# Mutating a minibinder against the transcriptional regulator RcdA

Target, the HTH-type transcriptional regulator RcdA from Actinomycetes (possibly a single domain): MARRNALIEATYAAGREHGLRALSLTDVAKEAGLTRGAVLYYYDDLDSLLVEAHAAGVSRFCDERDELVAATQDPRRQLDIAIDAGLPTGPDDALMRLLFELDVLAGSSALHEKLVQELDRRQAATYRNIIATGERAGVFTPTPSGDLVATTMVALEDGYGLHIVADHITTHDVAADGMRAVAAQLGCPTIRG

Starting binder, 94 residues: GEEERKPLKNFLKELLEILEDMLKENEKDNGLFSPRVIRHMIDVLELLLAVLEKNDDDDDGDDDDFDNTGSLFFVVVNFVFTFIEFFRRRRRRR

Structure prediction before any mutation:
Amino acid sequence: MARRNALIEATYAAGREHGLRALSLTDVAKEAGLTRGAVLYYYDDLDSLLVEAHAAGVSRFCDERDELVAATQDPRRQLDIAIDAGLPTGPDDALMRLLFELDVLAGSSALHEKLVQELDRRQAATYRNIIATGERAGVFTPTPSGDLVATTMVALEDGYGLHIVADHITTHDVAADGMRAVAAQLGCPTIRG
Amino acid sequence: GEEERKPLKNFLKELLEILEDMLKENEKDNGLFSPRVIRHMIDVLELLLAVLEKNDDDDDGDDDDFDNTGSLFFVVVNFVFTFIEFFRRRRRRR
């Protein structure tokens, strides 16, 4: 388990350095301080490692954000946390960069497609649950509906996230401010407003 | 009011056509980008168009409604333009 987790982390780092299309098992092994043969003891090939890295990445992203959200009872603060935690920290965010590259594989791999769909479902559920909590507390009036606001937040998160990891004009704080402004206009103001 | 919202609706419909063309081009390129992200952009514009059409039916508080809708319009349109430019840049590099 500890060795498999180390290989997954090395996959994120090597993926960031080389890009998914050029990535090899040798690159991952080098990043982990291992031989290619030592990696083959745990994984049959690069594709099987990438599927496990994809699954672990989806779980890590969604679980860590949901834990941060659950640490407070205020839905306006929950929404602020979800927005901040849902965006890559910058172009050097190895996990988020690889997750966006793996998203491209969905069209040609049923295993990766299932994981992309699971990520999409969990992203929407995080926002939907926060919005429902705010409705019950009387602090959100989602317009046109909670479901559509949640879907909009996922779309913004994915679009801004892609720009951040690609090191274009969008930074984390600019994207988060944009998402908070949209949420507020749709009846779901965060703690920041 | 209505005079300002009609050009905005027409502009949004033009953006939707651009995104739908991008979706078709992406499919021809064997999915260089995930169609899910392009569809997300389409969904956001359709939401904004639906909001603008609702305000036409309720045309009784135009100034306040337009100011709120206008703010959402500018944020969403800027987001979509940034995405379109990112998509076009990635295609030119590849």

The site was a mostly helical surface of the target. Binder helix 2 faced an acidic cluster (target Asp103, Asp120 and Asp158), where binder Arg36 formed salt bridges. Helix 3 ran from target Val182 and Leu186, past Leu156, Gly159 and Tyr160, to His163.

All the structures and effects here come from computational prediction, with nothing measured. Mutations were always in the binder, and each mutant was compared with the parent sequence, meaning the best design up to that point.

## The faces of helices 2 and 3

The first mutant combined methionine 41 to leucine, leucine 72 to phenylalanine and valine 75 to phenylalanine. Computed binding went up, and it became the parent sequence. Phe72 kept target Leu186 and exchanged Val182 and Gln185 for Leu148 and Thr152, while Phe75 added Leu156 to its Val182 contact. Leu41 only grazed target Ala155, where methionine had packed. The larger rings plausibly covered this hydrophobic surface better, though no mutation was tested alone.

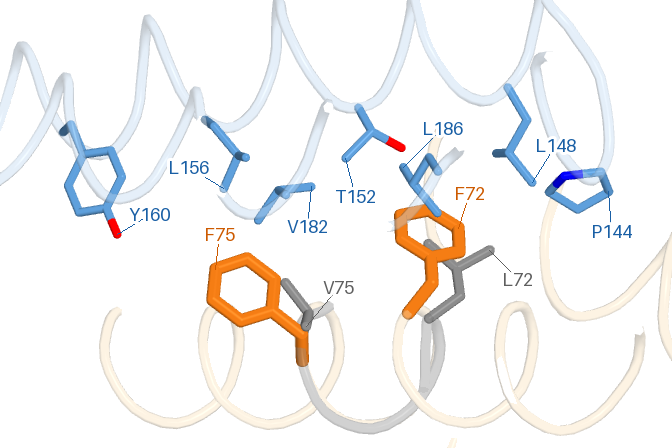
Leucine 72 and valine 75 to phenylalanine near target Leu148, Leu156 and Leu186, with the old binder laid onto the new pose (old side chains gray, new orange, target blue). These views use one predicted model apiece and draw its polar contacts as dashes; the description keeps to bonds found in a majority of the models.

Valine 37 to aspartate with aspartate 43 to glutamine was predicted to be very harmful. The model could not place this binder reliably. Val37 had lightly touched target Phe100, Asp158 and Gly159, and Asp43 had brushed Thr151. A new negative charge beside target Asp158 was a likely problem.

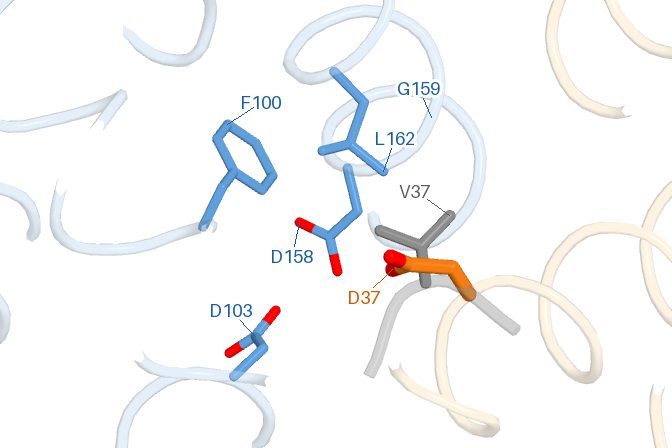
Valine 37 to aspartate, with target Phe100, Asp103 and Asp158.

Leucine 48 to glutamine, phenylalanine 79 to isoleucine and arginine 94 to asparagine gave a much poorer predicted binder, also without a trustworthy pose. Phe79 had rested on target Leu156, Gly159 and Tyr160, whereas Leu48 only skimmed Leu148 and Arg94 sat near the similarly charged Arg21. Glycine leaves a flat patch on a helix, which branched isoleucine may have covered badly.

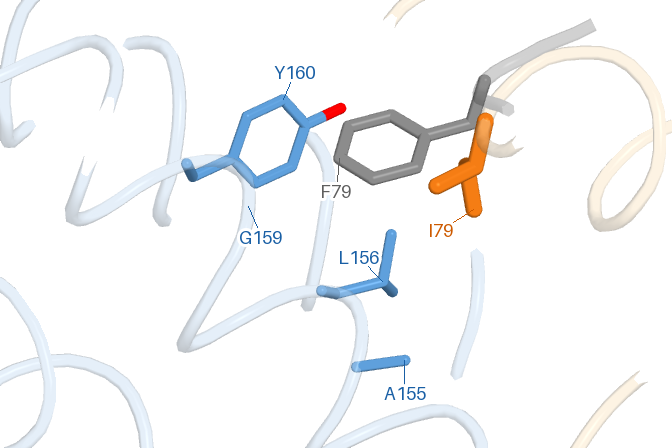
Phenylalanine 79 to isoleucine, with target Leu156, Gly159 and Tyr160.

With aspartate 43 to histidine, leucine 47 to isoleucine and phenylalanine 72 to methionine, computed binding went down. His43 packed more fully on target Thr151, but Ile47 lost that residue and kept only Leu148. Met72 retained Leu186 and traded Leu148 and Thr152 for Pro144. The lost packing probably outweighed the additions, and the parent sequence stayed.

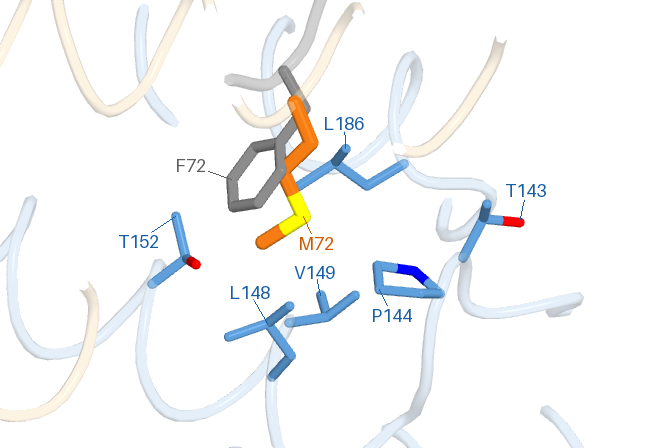
Phenylalanine 72 to methionine, with target Pro144, Leu148, Thr152 and Leu186.

## The loop before helix 2 and the periphery

Serine 34 to glycine plus asparagine 68 to isoleucine made a far better predicted binder, which became the parent sequence. Ser34 had hydrogen bonded to target Asp103, yet Gly34 hardly met Asp103 or Phe100. Ile68 grazed Gln185, as asparagine had, and also Leu186. Elsewhere, binder His40 gained packing on target Asp158, Phe83 reached Gly159 and Thr82 hydrogen bonded to His163, which Phe86 let go. Glycine's flexibility may have let the helices settle differently.

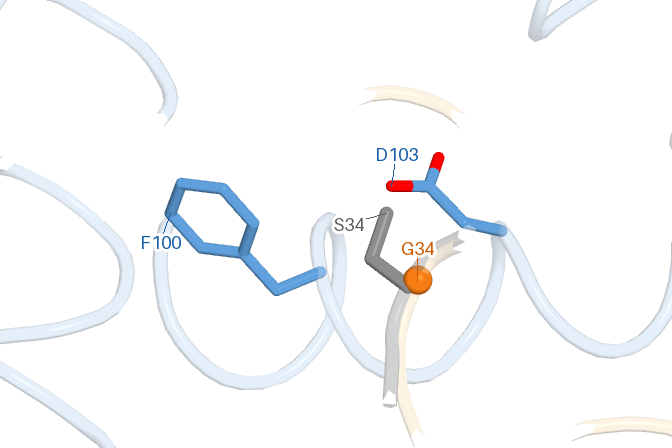
Serine 34 to glycine, with target Phe100 and Asp103.

The next mutant carried lysine 6 to arginine, isoleucine 18 to lysine and arginine 94 to histidine. Computed binding fell sharply. None of these positions touched the target consistently before or after, and the only loss seen was the hydrogen bond from binder Thr82 to target His163. Contacts explained little here, although a charge replacing Ile18 might have disturbed the binder's own fold.

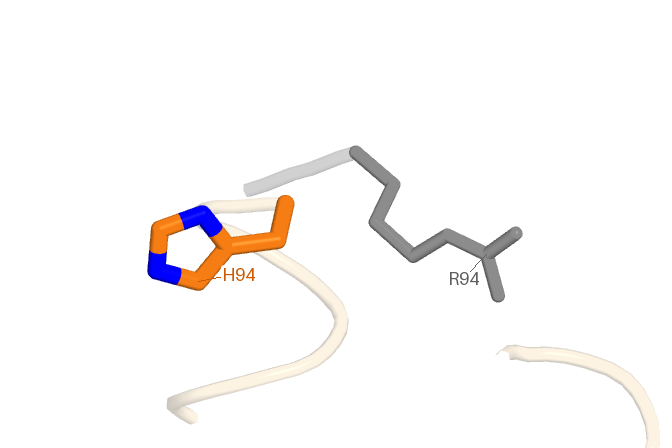
Arginine 94 to histidine, with no target residue close enough to draw.

Leucine 32 to isoleucine together with glutamate 46 to lysine was predicted to be harmful. Neither original residue had a persistent target contact. Ile32 brushed target Val104, Lys46 found no partner, and binder Phe86 regained His163. Nothing in those contacts accounted for the decline.

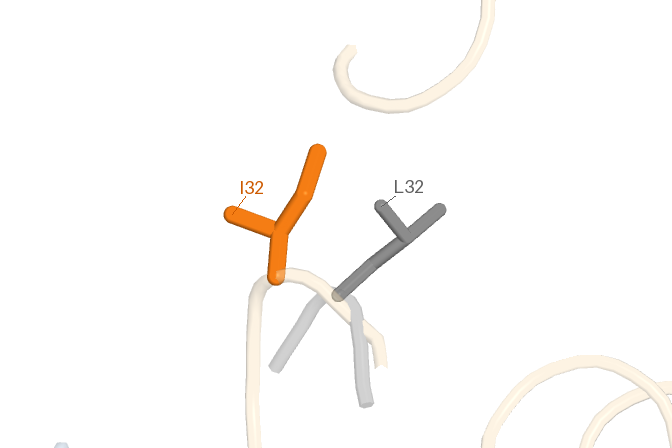
Leucine 32 to isoleucine, with no target residue in drawing range.

## The ends of helix 3 and the acidic cluster

Computed binding went down steeply with serine 71 to glycine and phenylalanine 86 to leucine. Gly71 could not make serine's hydrogen bond to target Gln185. Leu86 kept Ala166 but swapped Leu162 and Asp167 for His163, and neighbouring binder Phe83 came off Gly159. Helix 3 may have been loosened at two places at once, but the pair could not show which mattered.

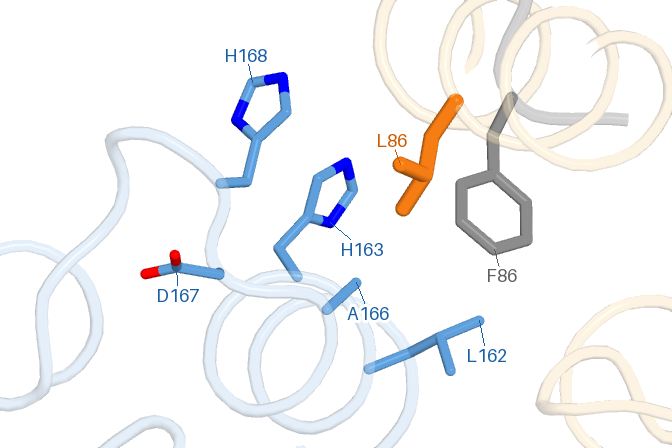
Phenylalanine 86 to leucine, with target Leu162, His163, Ala166 and Asp167.

Arginine 36 to valine, isoleucine 68 to threonine and phenylalanine 79 to isoleucine were together predicted to be severely harmful, leaving no dependable pose. Arg36 had formed salt bridges with all three clustered target aspartates, hydrogen bonded to Gln123 and packed on Leu119. Short, uncharged valine could hardly replace that network. Ile68 had been marginal, but the ring at 79 was gone again, so Arg36 was not the only suspect.

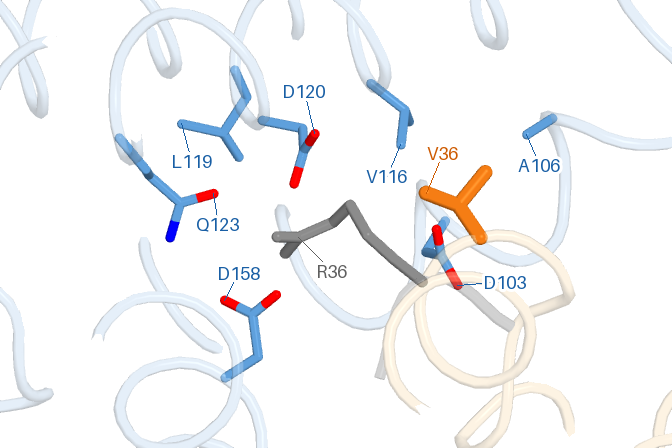
Arginine 36 to valine, with target Asp103, Asp120, Gln123 and Asp158.

Another mutant joined isoleucine 68 to threonine, phenylalanine 83 to asparagine and phenylalanine 86 to leucine. It was predicted to be helpful and took over as the parent sequence. Thr68 lost isoleucine's faint contacts. Phe83 had packed on target Gly159, Leu162 and His163, whereas Asn83 hydrogen bonded to His163, a bond that binder Thr82 gave up. Leu86 lay on His163 and Asp167, and binder Arg90 gained a salt bridge to Asp167. Smaller side chains may have let this end approach its polar partners. Thr68 and Leu86 had both appeared in much poorer predicted binders, so their accompanying mutations evidently mattered.

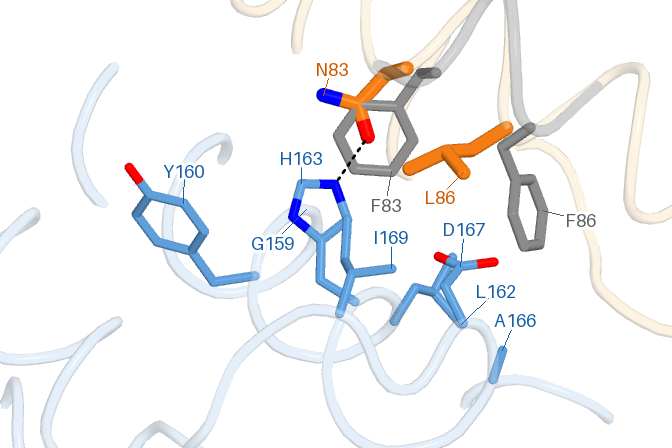
Phenylalanine 83 to asparagine and phenylalanine 86 to leucine, with target Leu162, His163 and Asp167.

## Helix 2 and its neighbours

Histidine 40 to glutamine, alanine 50 to glutamate and arginine 94 to histidine produced a poorer predicted binder. Gln40 preserved most of histidine's contacts, including the hydrogen bond to target Asp158, and added one to Asp120. Position 50 stayed away from the target, and His94 removed a like charge near target Arg21. However, binder Phe33 lost its packing on target Phe100, Glu101 and Ala166, an indirect change that may have been the real cost.

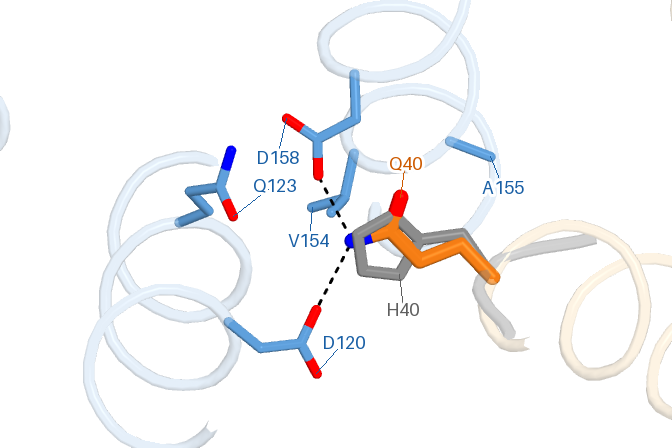
Histidine 40 to glutamine, with target Asp120, Ala155 and Asp158.

Computed binding also went down for arginine 39 to asparagine, phenylalanine 72 to serine and phenylalanine 79 to leucine. Asn39 forfeited arginine's salt bridges to target Asp103 and Asp120. Ser72 hydrogen bonded to Gln185 but left Thr152 and Leu186, and binder Phe33 again lost three partners. Leu79 kept all three of phenylalanine's contacts, suggesting that the trouble lay elsewhere.

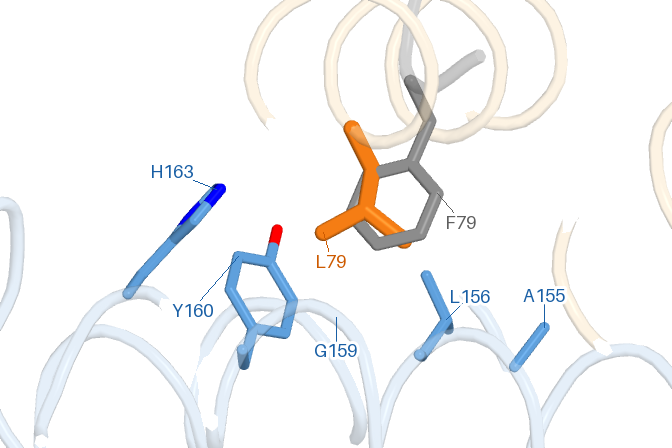
Phenylalanine 79 to leucine, with target Leu156, Gly159 and Tyr160.

Valine 37 to isoleucine with serine 71 to glycine was predicted to be harmless, with no clear gain, so the parent sequence stood. Ile37 added target Ala155 to valine's contacts with Asp158, Gly159 and Leu162, and binder Phe79 also reached Ala155. Gly71 again lost the Gln185 hydrogen bond. Either that bond mattered little in this background or the extra packing offset it.

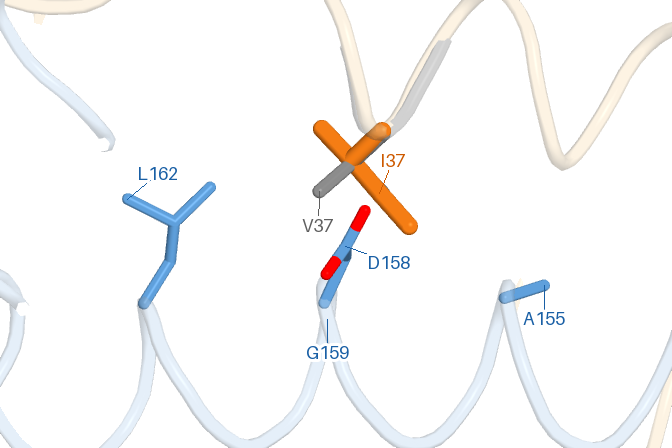
Valine 37 to isoleucine, with target Ala155, Asp158, Gly159 and Leu162.

The combination of phenylalanine 33 to leucine, valine 37 to arginine and histidine 40 to lysine sent computed binding far down. Arg37 formed salt bridges with target Asp103 and Asp158, and Lys40 with Asp120 and Asp158. But position 37 left Gly159 and Leu162, and binder Arg39 lost its bridge to Asp120. Phe33 had packed on target Arg97, Phe100, Glu101, Leu162 and Ala166, while Leu33 merely brushed Leu162. Extra positive charge apparently could not replace that packing, and may have competed for aspartates already occupied.

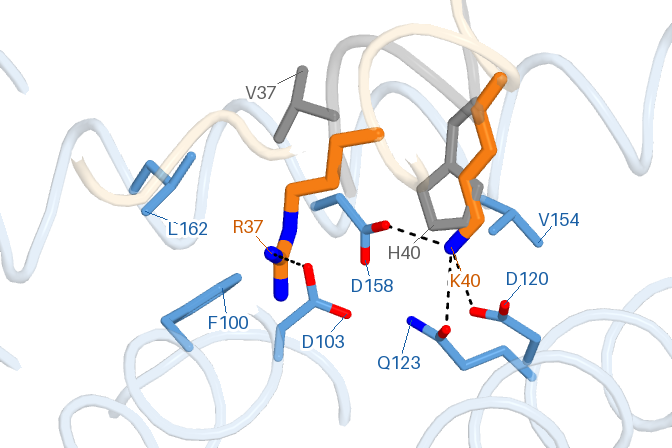
Valine 37 to arginine and histidine 40 to lysine, with target Asp103, Asp120 and Asp158.

Leucine 32 to proline, glycine 34 to aspartate and valine 51 to threonine yielded a much poorer predicted binder whose position was uncertain. Leu32 and Gly34 had only skimmed the target around Val104, and Val51 had packed on Pro144. Proline could have constrained the loop, and Asp34 would have put negative charge near target Asp103. Both explanations remained conjecture.

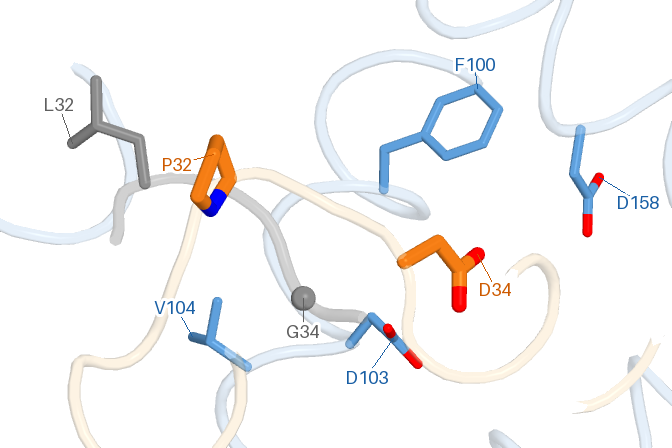
Leucine 32 to proline and glycine 34 to aspartate near target Phe100, Asp103 and Val104, with the mutant laid onto the earlier design's pose.

Valine 37 to isoleucine paired with leucine 47 to methionine left computed binding about level. Ile37 again picked up target Ala155, and Met47 added Asp147 while keeping Leu148 and Thr151. Both positions seemed to accommodate these hydrophobic substitutes, but neither mutation was carried forward.

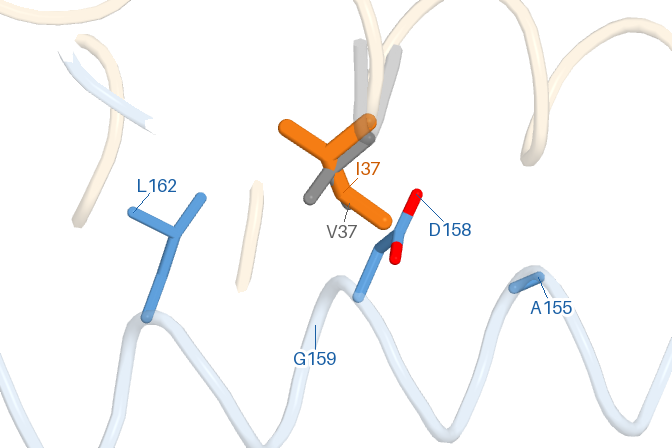
Valine 37 to isoleucine, with target Ala155, Asp158 and Leu162.

Valine 37 to isoleucine, histidine 40 to glutamine and leucine 47 to methionine were jointly predicted to be harmless, and the parent sequence was kept. Ile37 and Met47 repeated their contacts. Gln40 hydrogen bonded to target Asp120 and Asp158 but left Val154, while binder Arg39 lost its Asp120 salt bridge, perhaps an even trade. This suggested that Gln40 alone had not caused the earlier decline.

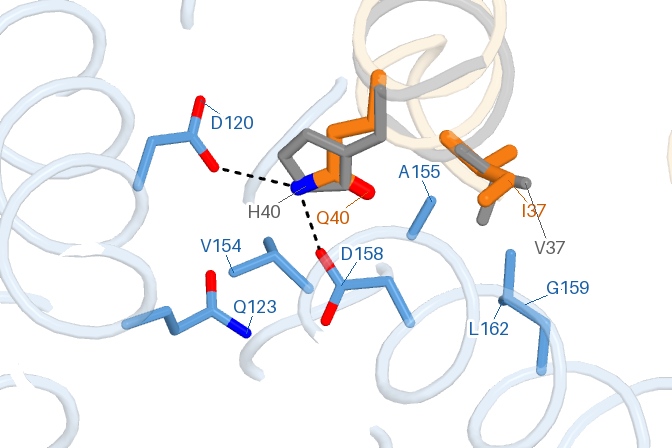
Histidine 40 to glutamine and valine 37 to isoleucine, with target Asp120, Ala155 and Asp158.

## What RcdA wants from a binder

The best design overall was the parent sequence carrying Gly34, Leu41, Thr68, Phe72, Phe75, Asn83 and Leu86. It was a far better predicted binder than the starting design, with a confidently modelled interface.

Final sequence: GEEERKPLKNFLKELLEILEDMLKENEKDNGLFGPRVIRHLIDVLELLLAVLEKNDDDDDGDDDDFDTTGSFFFFVVNFVFTNIELFRRRRRRR

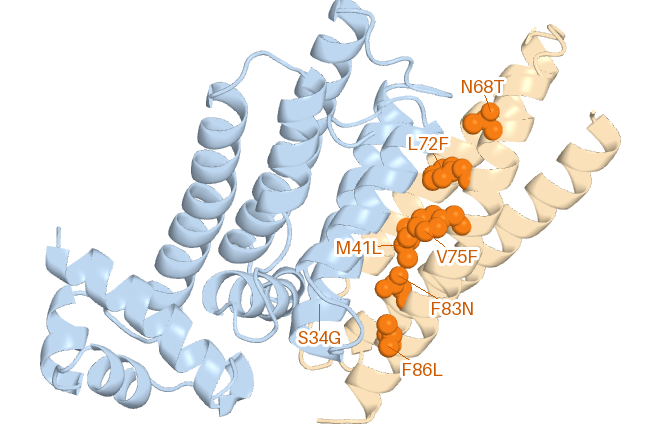
The final complex, with the target pale blue, the binder pale orange and side chains that differ from the start as orange spheres.

Because mutations came in groups, each preference is an inference. At the target's acidic cluster, the predictions favored binder Arg36 and Arg39, with a hydrogen bond donor, histidine or glutamine, at 40. Beside them, they favored a flexible Gly34, valine or isoleucine at 37, and the Phe33 ring against target Phe100 and Leu162.

Along the hydrophobic stretch, they favored leucine or methionine at binder position 47 and phenylalanines at 72 and 75, covering target Leu148, Leu156, Val182 and Leu186. Phe79 suited the flat patch at target Gly159. Further along, binder Asn83 and Leu86 worked as a set, with Asn83 bonding to target His163 and Arg90 pairing with Asp167.

The predictions argued against aspartate at binder positions 34 or 37, isoleucine at 79, replacing the rings at 33 or 72, and trading packing for extra salt bridges. Even mutations away from the interface could lower computed binding, so distance from the target did not make a position safe to change.